# Substitutions in a minibinder against a RiboL-PSP-HEPN domain protein

The binder covered a mostly helical surface of a bacterial RiboL-PSP-HEPN domain-containing protein, where aromatic and aliphatic side chains lay among glutamates and loops with exposed backbone. The structures and effects described here are computational: every outcome came from a prediction, and none from an assay.

Target sequence: MKKTVSRSHNLLGEVNDLAEQINTVLKKKEKSRYFESIALLHSFIEDMLKWLVFTQVIWNKSEKGLMPNGEIEQLRQYCNQLSLYQLLNLGLSVDLLSYSLFRKLDAVRIERNQLVHQYWLYRHKGKTHILRKKLEKLARVVNALVGKFNDLIEETGMDESYGILNIKEGKNLIP

Starting binder, 75 residues: MSEEEVKRRARFIINMFRTTPGANSIFVLYKLIKHLRKFDSEESKKLLKEAEELLKELIKRYENGELKNAGEENQ

Here is the predicted structure of the unmutated complex.
Amino acid sequence: MKKTVSRSHNLLGEVNDLAEQINTVLKKKEKSRYFESIALLHSFIEDMLKWLVFTQVIWNKSEKGLMPNGEIEQLRQYCNQLSLYQLLNLGLSVDLLSYSLFRKLDAVRIERNQLVHQYWLYRHKGKTHILRKKLEKLARVVNALVGKFNDLIEETGMDESYGILNIKEGKNLIP
Amino acid sequence: MSEEEVKRRARFIINMFRTTPGANSIFVLYKLIKHLRKFDSEESKKLLKEAEELLKELIKRYENGELKNAGEENQ
Repeated sequence: MKKTVSRSHNLLGEVNDLAEQINTVLKKKEKSRYFESIALLHSFIEDMLKWLVFTQVIWNKSEKGLMPNGEIEQLRQYCNQLSLYQLLNLGLSVDLLSYSLFRKLDAVRIERNQLVHQYWLYRHKGKTHILRKKLEKLARVVNALVGKFNDLIEETGMDESYGILNIKEGKNLIP
Repeated sequence: MSEEEVKRRARFIINMFRTTPGANSIFVLYKLIKHLRKFDSEESKKLLKEAEELLKELIKRYENGELKNAGEENQ
């Protein structure tokens, strides 16, 4: 398990790439790519939440002092093993997520369980406007998570991290 | 920025980068050290020493190819 906190800098590059892809898919109405874009956003939301929750917990504990190295590693592995449902509940309890954002993310979790059904709807032609609406909704949720990421990075003093300055308040995924 | 805010950020940054650093951690630590040097309290001096030792270790690991820069990982 060599996934590290430095992966947060990889996630920023991935956010920029993802934003450009989603903007293109929506602007050019590339209907054949709606489903794969939905799947990508679901995967990204889970990865972002793992990083955000882990980071928020360390920020909360840093008010008290330096943490033992064993505690940090145990926390990292714990957060990586959590289900999405568990991540959402932990995020609410550590004051990362507002109740409003928690409800939106929980709806995303339930929709993830229905991806095969959504693919079936796409195959019945004339249902692509439903996939497009779902993609737009997911993009707005990602914008909110990017906003939380930017807030946390600024609050902690990590906003000087290389490359994060190009993510602008979630406006890139959907106007 | 208050000394208490700098100390909390220092504790957070040290906590995060002792076990899970990346090459970008070097730049963050460098800036943190400049902020810490403005203060003379016992804890600020302790945190400064911890940050400087960590920076030295991370530079060594970077030179040995043990750290990756953000954006270079999957070309």

The binder's first helix made most of the contacts, lying across the target's Phe54 to Ile72 region and its Glu154 to Met158 segment. Each candidate was compared with the baseline, the best design up to that point, which was initially the starting binder.

## Candidate 1: Arg8Phe

Arg8Phe sent computed binding sharply down. In the binder's first helix, Arg8 had hydrogen-bonded to the backbone of target Trp59 and rested against Trp59 and Glu63. Phenylalanine cannot donate that bond, and the binder adopted a different pose, with the ring against target Glu63, Lys64 and Gly65. The baseline was kept.

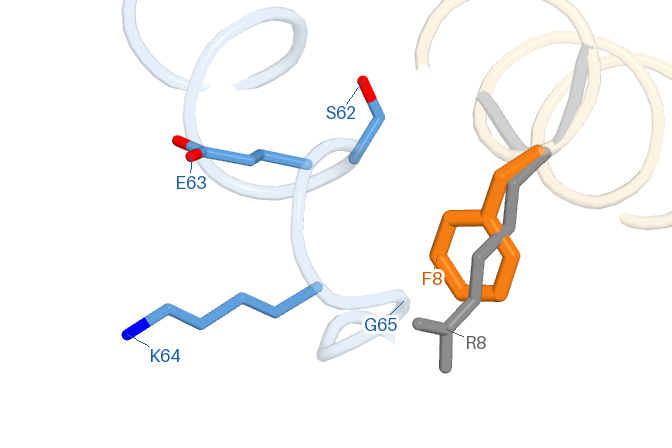
Arg8Phe near target Ser62, Glu63, Lys64 and Gly65, with the old binder laid onto the new pose, the old side chain gray, the new one orange and target residues blue. The close-ups each come from a single predicted structure, whose polar contacts are dashed; only those that persist from model to model count as bonds in the text.

## Candidate 2: Met16Tyr

With Met16Tyr, computed binding fell steeply. Binder Met16, also in the first helix, had nestled against target Phe54 and Ile58. The tyrosine met target Ile72 instead, in an altered pose. A flexible, nonpolar chain probably fitted this patch better than a rigid ring with a hydroxyl, and methionine was retained.

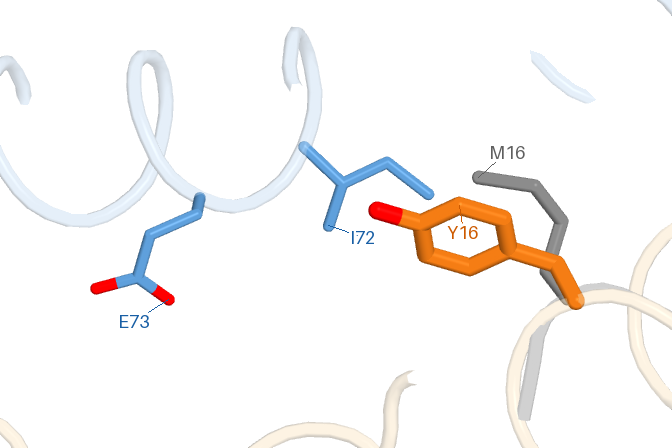
Met16Tyr near target Ile72 and Glu73, with the old binder laid onto the new pose.

## Candidate 3: Arg11Val/Ala70Pro

Arg11Val/Ala70Pro left computed binding about level. Binder Val11 preserved the arginine's packing on target Ser62, Gly65 and Leu66 but lost its hydrogen bonds to the Ser62 and Glu63 backbone. In a binder loop, Ala70 had touched target His9, whereas Pro70 only grazed target Asn10. The lost bonds seemed dispensable, unless the proline compensated. Neither substitution was carried forward.

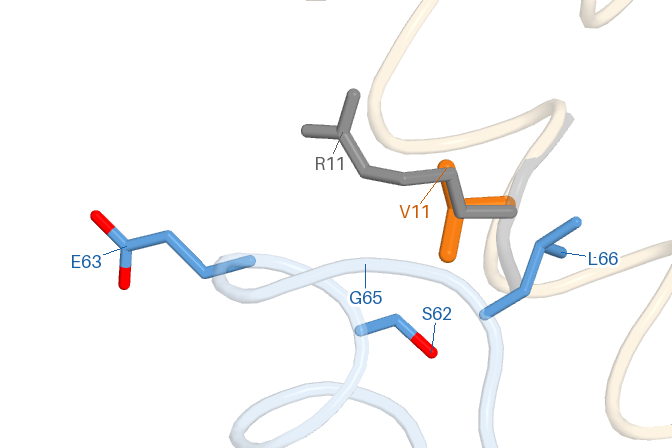
Arg11Val with target Ser62, Glu63, Gly65 and Leu66.

## Candidate 4: Arg8His/Arg11His

Computed binding went far down for Arg8His/Arg11His. The two binder arginines had reached the target backbone at Trp59, Ser62 and Glu63. Histidine is shorter and mostly uncharged, so it might have fallen short of those sites, but the binder could not be placed reliably and the two effects were inseparable. The baseline stood.

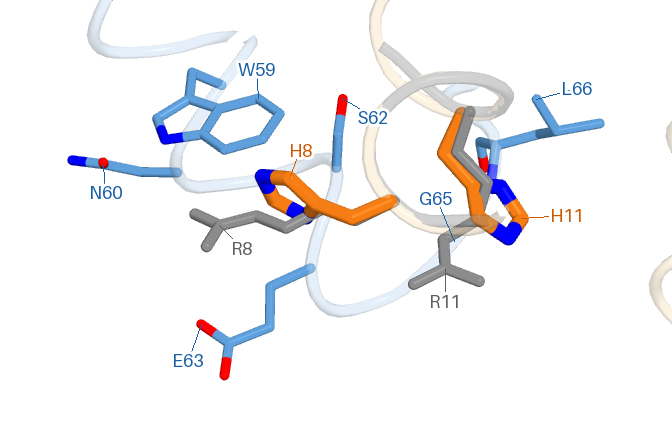
Arg8His/Arg11His laid onto the earlier pose, with target Trp59, Asn60, Ser62, Glu63, Gly65 and Leu66.

## Candidate 5: Arg9Leu

Arg9Leu produced a large drop in computed binding. From the first helix, binder Arg9 had lain against target Trp59, Thr156 and Gly157 and hydrogen-bonded to the backbone of Glu154 and Glu155. The leucine variant had no dependable pose. Arginine, which was kept, probably suited the site by combining a long stem for packing with a tip that donates hydrogen bonds.

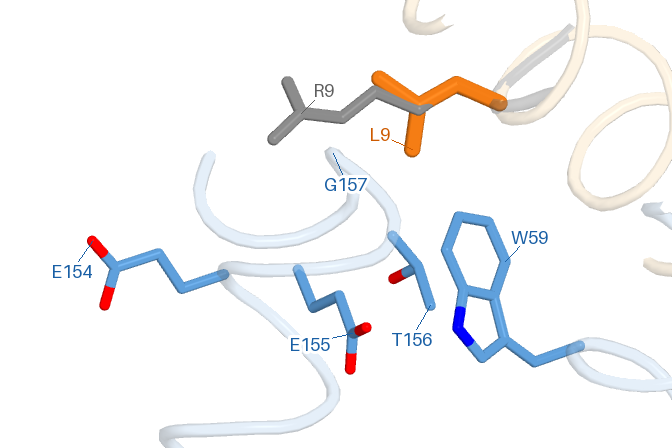
Arg9Leu laid onto the earlier pose, with target Trp59, Glu154, Glu155, Thr156 and Gly157.

## Candidate 6: Arg11Lys/Asn15Glu

For Arg11Lys/Asn15Glu, computed binding was much lower. The pose changed, and neither new residue held a lasting target contact. Binder Asn15 had hydrogen-bonded to target Ser62 and the Met67 backbone while packing on Leu66, Met67 and Ile72. Glutamate lacks the amide donor and would bring charge into that snug site. Because position 11 had tolerated valine, Asn15Glu was the likelier cause, though it was not isolated. Both substitutions were discarded.

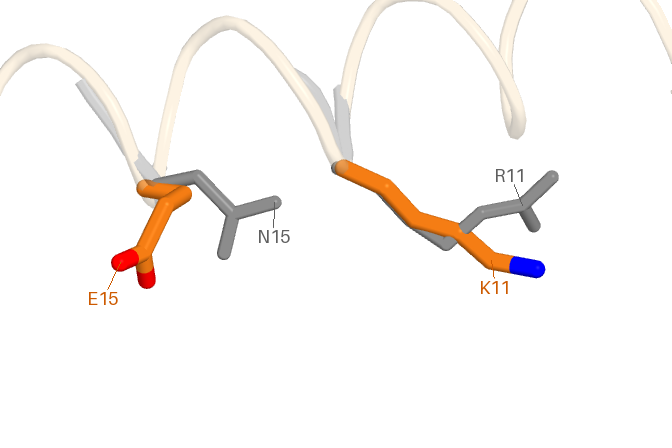
Arg11Lys/Asn15Glu with the old binder laid onto the new pose and no target residue close enough to draw.

## Candidate 7: Arg8Tyr/Ile13Tyr

Arg8Tyr/Ile13Tyr lowered computed binding greatly. No trustworthy pose emerged, and the baseline remained. The pair removed the binder arginine that bonded to the target Trp59 backbone and enlarged binder Ile13, which had only brushed target Thr156 and Met158. The first change echoed Arg8Phe, although crowding at position 13 could have contributed.

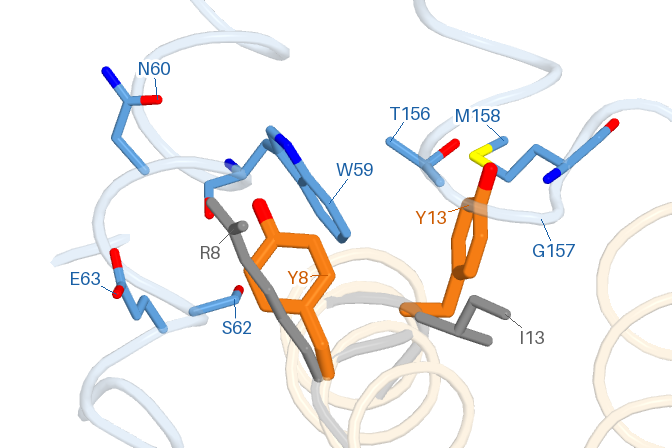
Arg8Tyr/Ile13Tyr laid onto the earlier pose, with target Trp59, Asn60, Ser62, Glu63, Thr156, Gly157 and Met158.

## Candidate 8: Arg8Trp

Under Arg8Trp, computed binding again went a long way down. The binder's placement became uncertain. Tryptophan has a hydrogen-bond donor, but its bulky, neutral ring presumably could not reproduce the way arginine extended along target Trp59 and Glu63 to the backbone. Arg8 stayed.

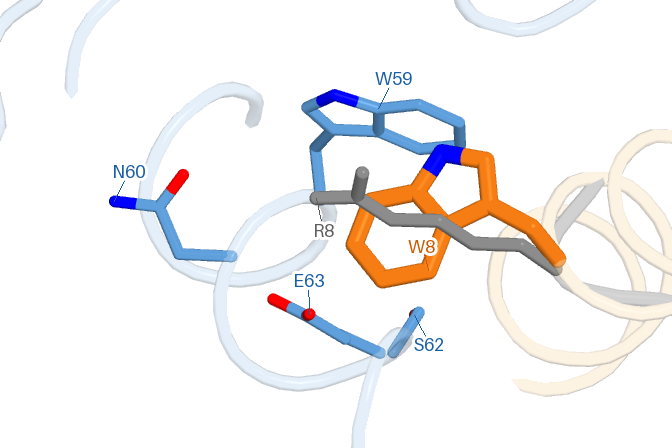
Arg8Trp laid onto the earlier pose, with target Trp59, Asn60, Ser62 and Glu63.

## Candidate 9: Phe12Lys/Lys31Arg

A heavy loss of computed binding followed Phe12Lys/Lys31Arg. Binder Phe12 had sat among target Thr55, Ile58, Trp59, Thr156 and Met158, while Lys31, in the second helix, had formed a salt bridge with target Glu160. Arginine could in principle keep that bridge, so a charge in the largely nonpolar Phe12 pocket was the more plausible problem. There was no reliable pose to check this against, and the pair was dropped.

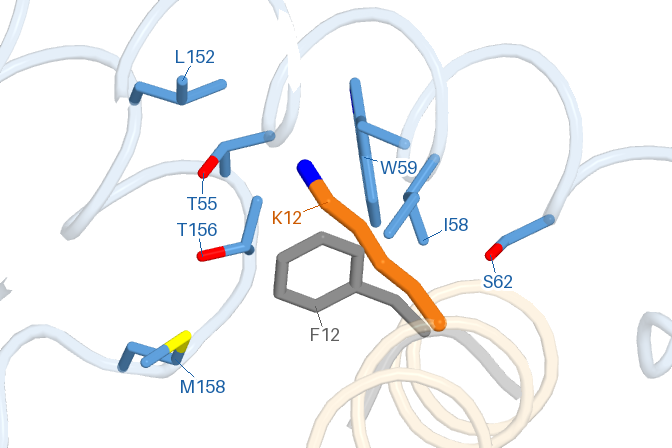
Phe12Lys laid onto the earlier pose, with target Thr55, Ile58, Trp59, Ser62, Leu152, Thr156 and Met158.

## Candidate 10: Gly22His/Glu73Ile

Gly22His/Glu73Ile raised computed binding. Both positions lay in binder loops. Binder Glu73 had hydrogen-bonded to target Asn10, whereas Ile73 leaned on target Trp51, a suitable partner for a nonpolar side chain. Position 22 showed no persistent target contact before or after. Neither substitution could be credited alone, and both entered the new baseline.

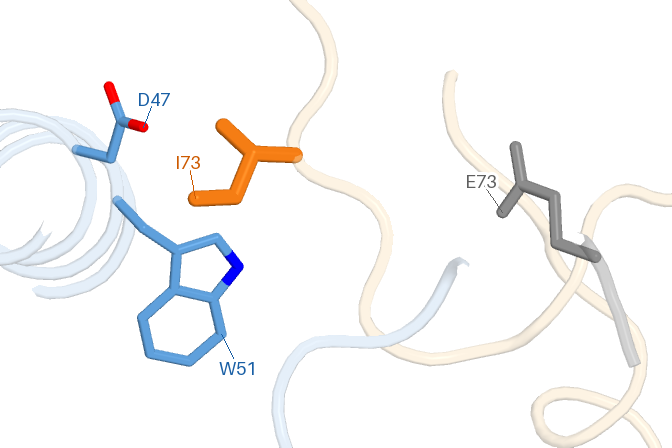
Binder Glu73Ile near target Asp47 and Trp51, with the old binder laid onto the new pose.

## Candidate 11: Thr19Val

Computed binding went up with Thr19Val. At the end of the first helix, binder Thr19 had packed on target Ile72; valine kept that contact and added target Glu73. Exchanging a hydroxyl for a methyl preserved the branched shape and probably gave a better nonpolar match to the isoleucine. This candidate became the baseline.

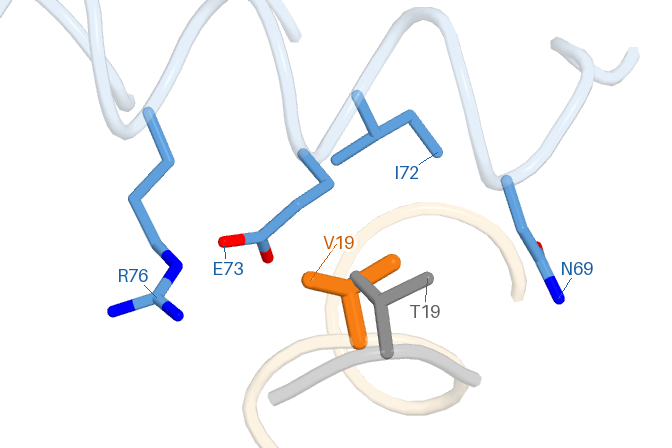
Thr19Val with target Asn69, Ile72, Glu73 and Arg76.

## Candidate 12: Asn64Lys

Asn64Lys made no appreciable difference to computed binding. In the binder's third helix, neither asparagine nor lysine engaged the target consistently, so the added charge apparently had no partner. The substitution was not adopted.

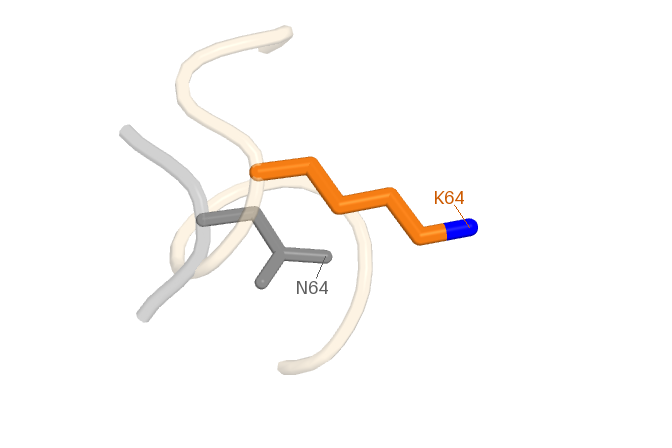
Binder Asn64Lys, with no target residue near enough to draw.

## Candidate 13: Val19Ala/Glu50Trp

With Val19Ala/Glu50Trp, computed binding went down. Binder Ala19 still touched target Ile72 but no longer reached target Glu73. In the third helix, binder Trp50 lay against target Leu66 as the glutamate had, finding no new partner. Reduced packing at position 19 would fit the Thr19Val result, though the tryptophan might have shared the cost. The baseline held.

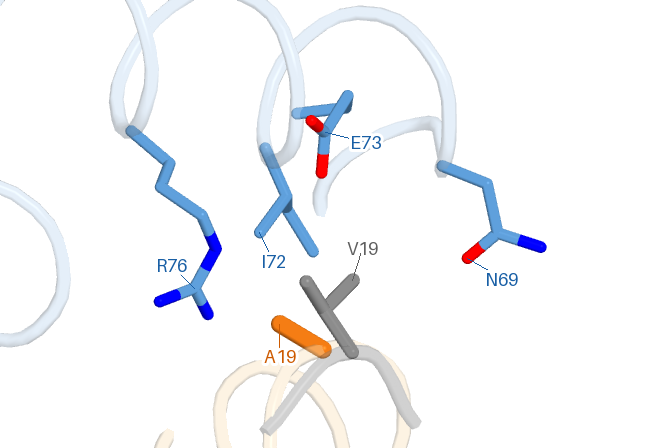
Val19Ala with target Asn69, Ile72, Glu73 and Arg76.

## Candidate 14: Phe12Leu

Phe12Leu cut computed binding severely. Binder Leu12 kept contact with target Ile58, Trp59 and Thr156 but lost Thr55 and Met158. A new backbone hydrogen bond to target Ser62, and packing of binder Arg8 and Arg11 on that serine, did not compensate. Nonpolar character alone seemed insufficient, and the pocket probably needed the breadth of the ring. Phe12 was retained.

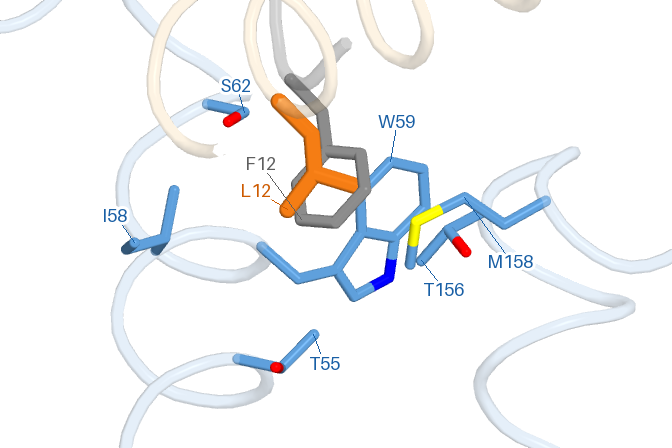
Phe12Leu with target Thr55, Ile58, Trp59, Ser62, Thr156 and Met158.

## Candidate 15: Arg8Tyr/Asn64Lys

Computed binding fell far below the baseline for Arg8Tyr/Asn64Lys. The binder had no well-defined placement, and the pair was set aside. Since Asn64Lys alone had been neutral, the result pointed to the loss of binder Arg8 and its hold on target Trp59 and Glu63.

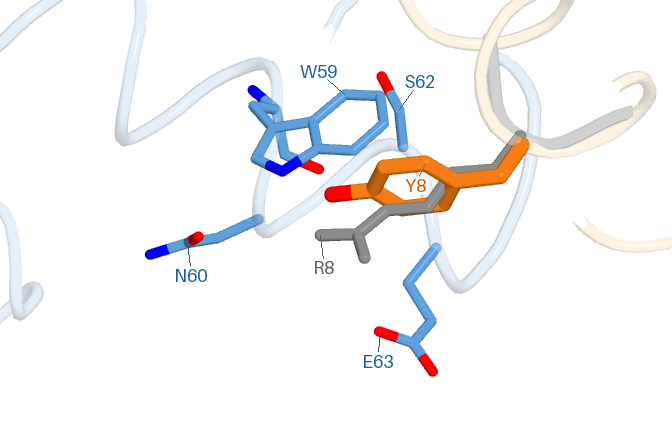
Arg8Tyr laid onto the earlier pose, with target Trp59, Asn60, Ser62 and Glu63.

## Candidate 16: Arg8Tyr

Arg8Tyr on its own drove computed binding steeply down. Again no reliable pose was found, so this substitution was enough to account for the previous result. Tyrosine's hydroxyl apparently could not stand in for the charged, flexible arginine at the target Trp59 backbone. The baseline was unchanged.

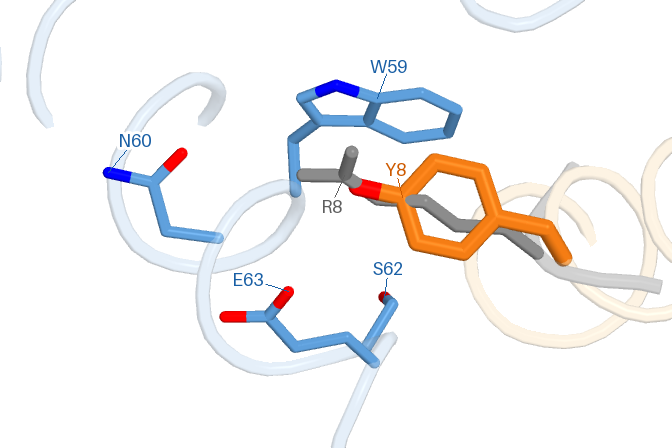
Arg8Tyr with target Trp59, Asn60, Ser62 and Glu63.

## Candidate 17: Arg8Tyr/Ala70Arg

Arg8Tyr/Ala70Arg brought a large fall in computed binding. In the baseline, binder Ala70 had made a backbone hydrogen bond to target Asn10 and packed on target Tyr162. The variant's pose was unresolved. Arg70 did not rescue Tyr8, and its own effect could not be read. Neither was kept.

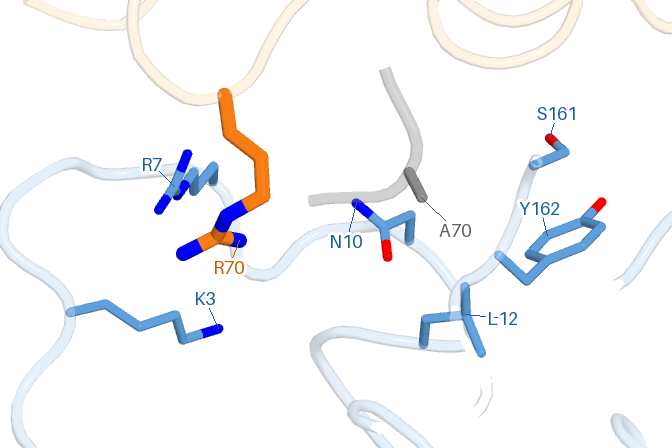
Ala70Arg laid onto the earlier pose, with target Lys3, Arg7, Asn10, Leu12, Ser161 and Tyr162.

## Candidate 18: Thr20Val/His35Asn

Computed binding held roughly steady with Thr20Val/His35Asn. In a binder loop, Thr20 had skimmed target Arg76, and Val20 lightly touched both Arg76 and Phe54. Position 35, in the second helix, had no stable target contact either way, while binder Asn69 gained one with target Ser8. These changes were probably too peripheral to matter, and the baseline was kept.

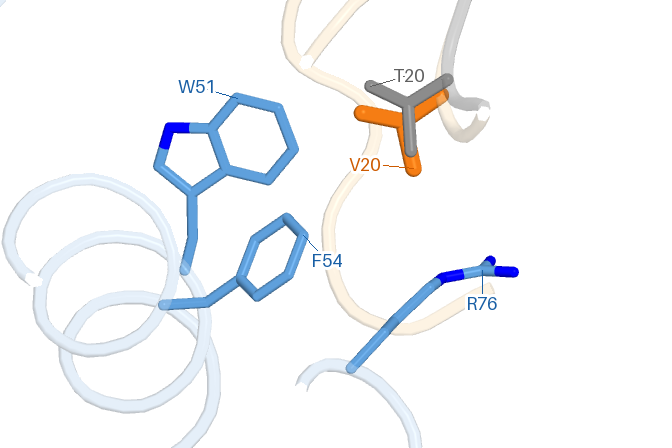
Thr20Val with target Trp51, Phe54 and Arg76.

## The final design

The best design was candidate 11, which carried Thr19Val/Gly22His/Glu73Ile. Its computed binding was far above that of the starting binder, and its interface was predicted with confidence.

Final sequence: MSEEEVKRRARFIINMFRVTPHANSIFVLYKLIKHLRKFDSEESKKLLKEAEELLKELIKRYENGELKNAGEINQ

In this model, binder His22 hydrogen-bonded to target Ser161 and Tyr162, contacts not seen when it was introduced, while the contact between binder Ile73 and target Trp51 was no longer evident. The source of that pair's gain therefore remained uncertain. Binder Asn24, Phe27 and Val28 joined Lys31 along target Glu160 and Ser161.

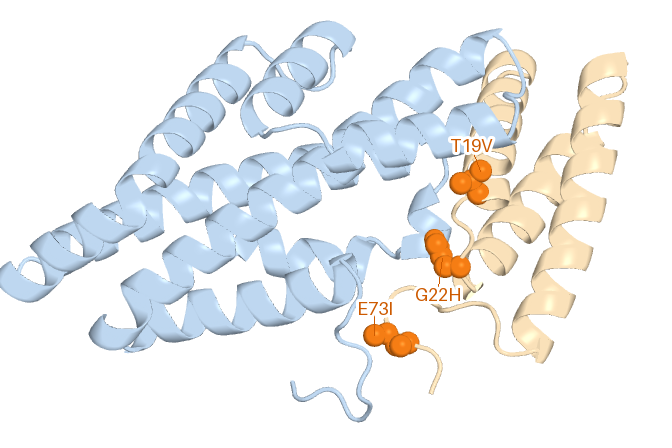
The final complex, with the target pale blue, the binder pale orange and the side chains that differ from the start as orange spheres.

## What this target wants from a binder

The predictions favored a first helix with arginines at binder positions 8 and 9, bonding to the target backbone at Trp59 and at Glu154 and Glu155. They favored phenylalanine at 12, spanning the pocket from target Thr55 to Met158, flexible methionine at 16 against target Phe54 and Ile58, and valine at 19 against target Ile72 and Glu73. Paired substitutions supported, less directly, a neutral amide at binder position 15 and the combination of His22 with Ile73.

The predictions disfavored aromatic rings at binder position 8, leucine at 9, a smaller or probably a charged residue at 12, and tyrosine at 16. Binder position 64 tolerated lysine, and positions 11, 20, 35 and 70 tolerated particular paired changes, but none of these raised computed binding.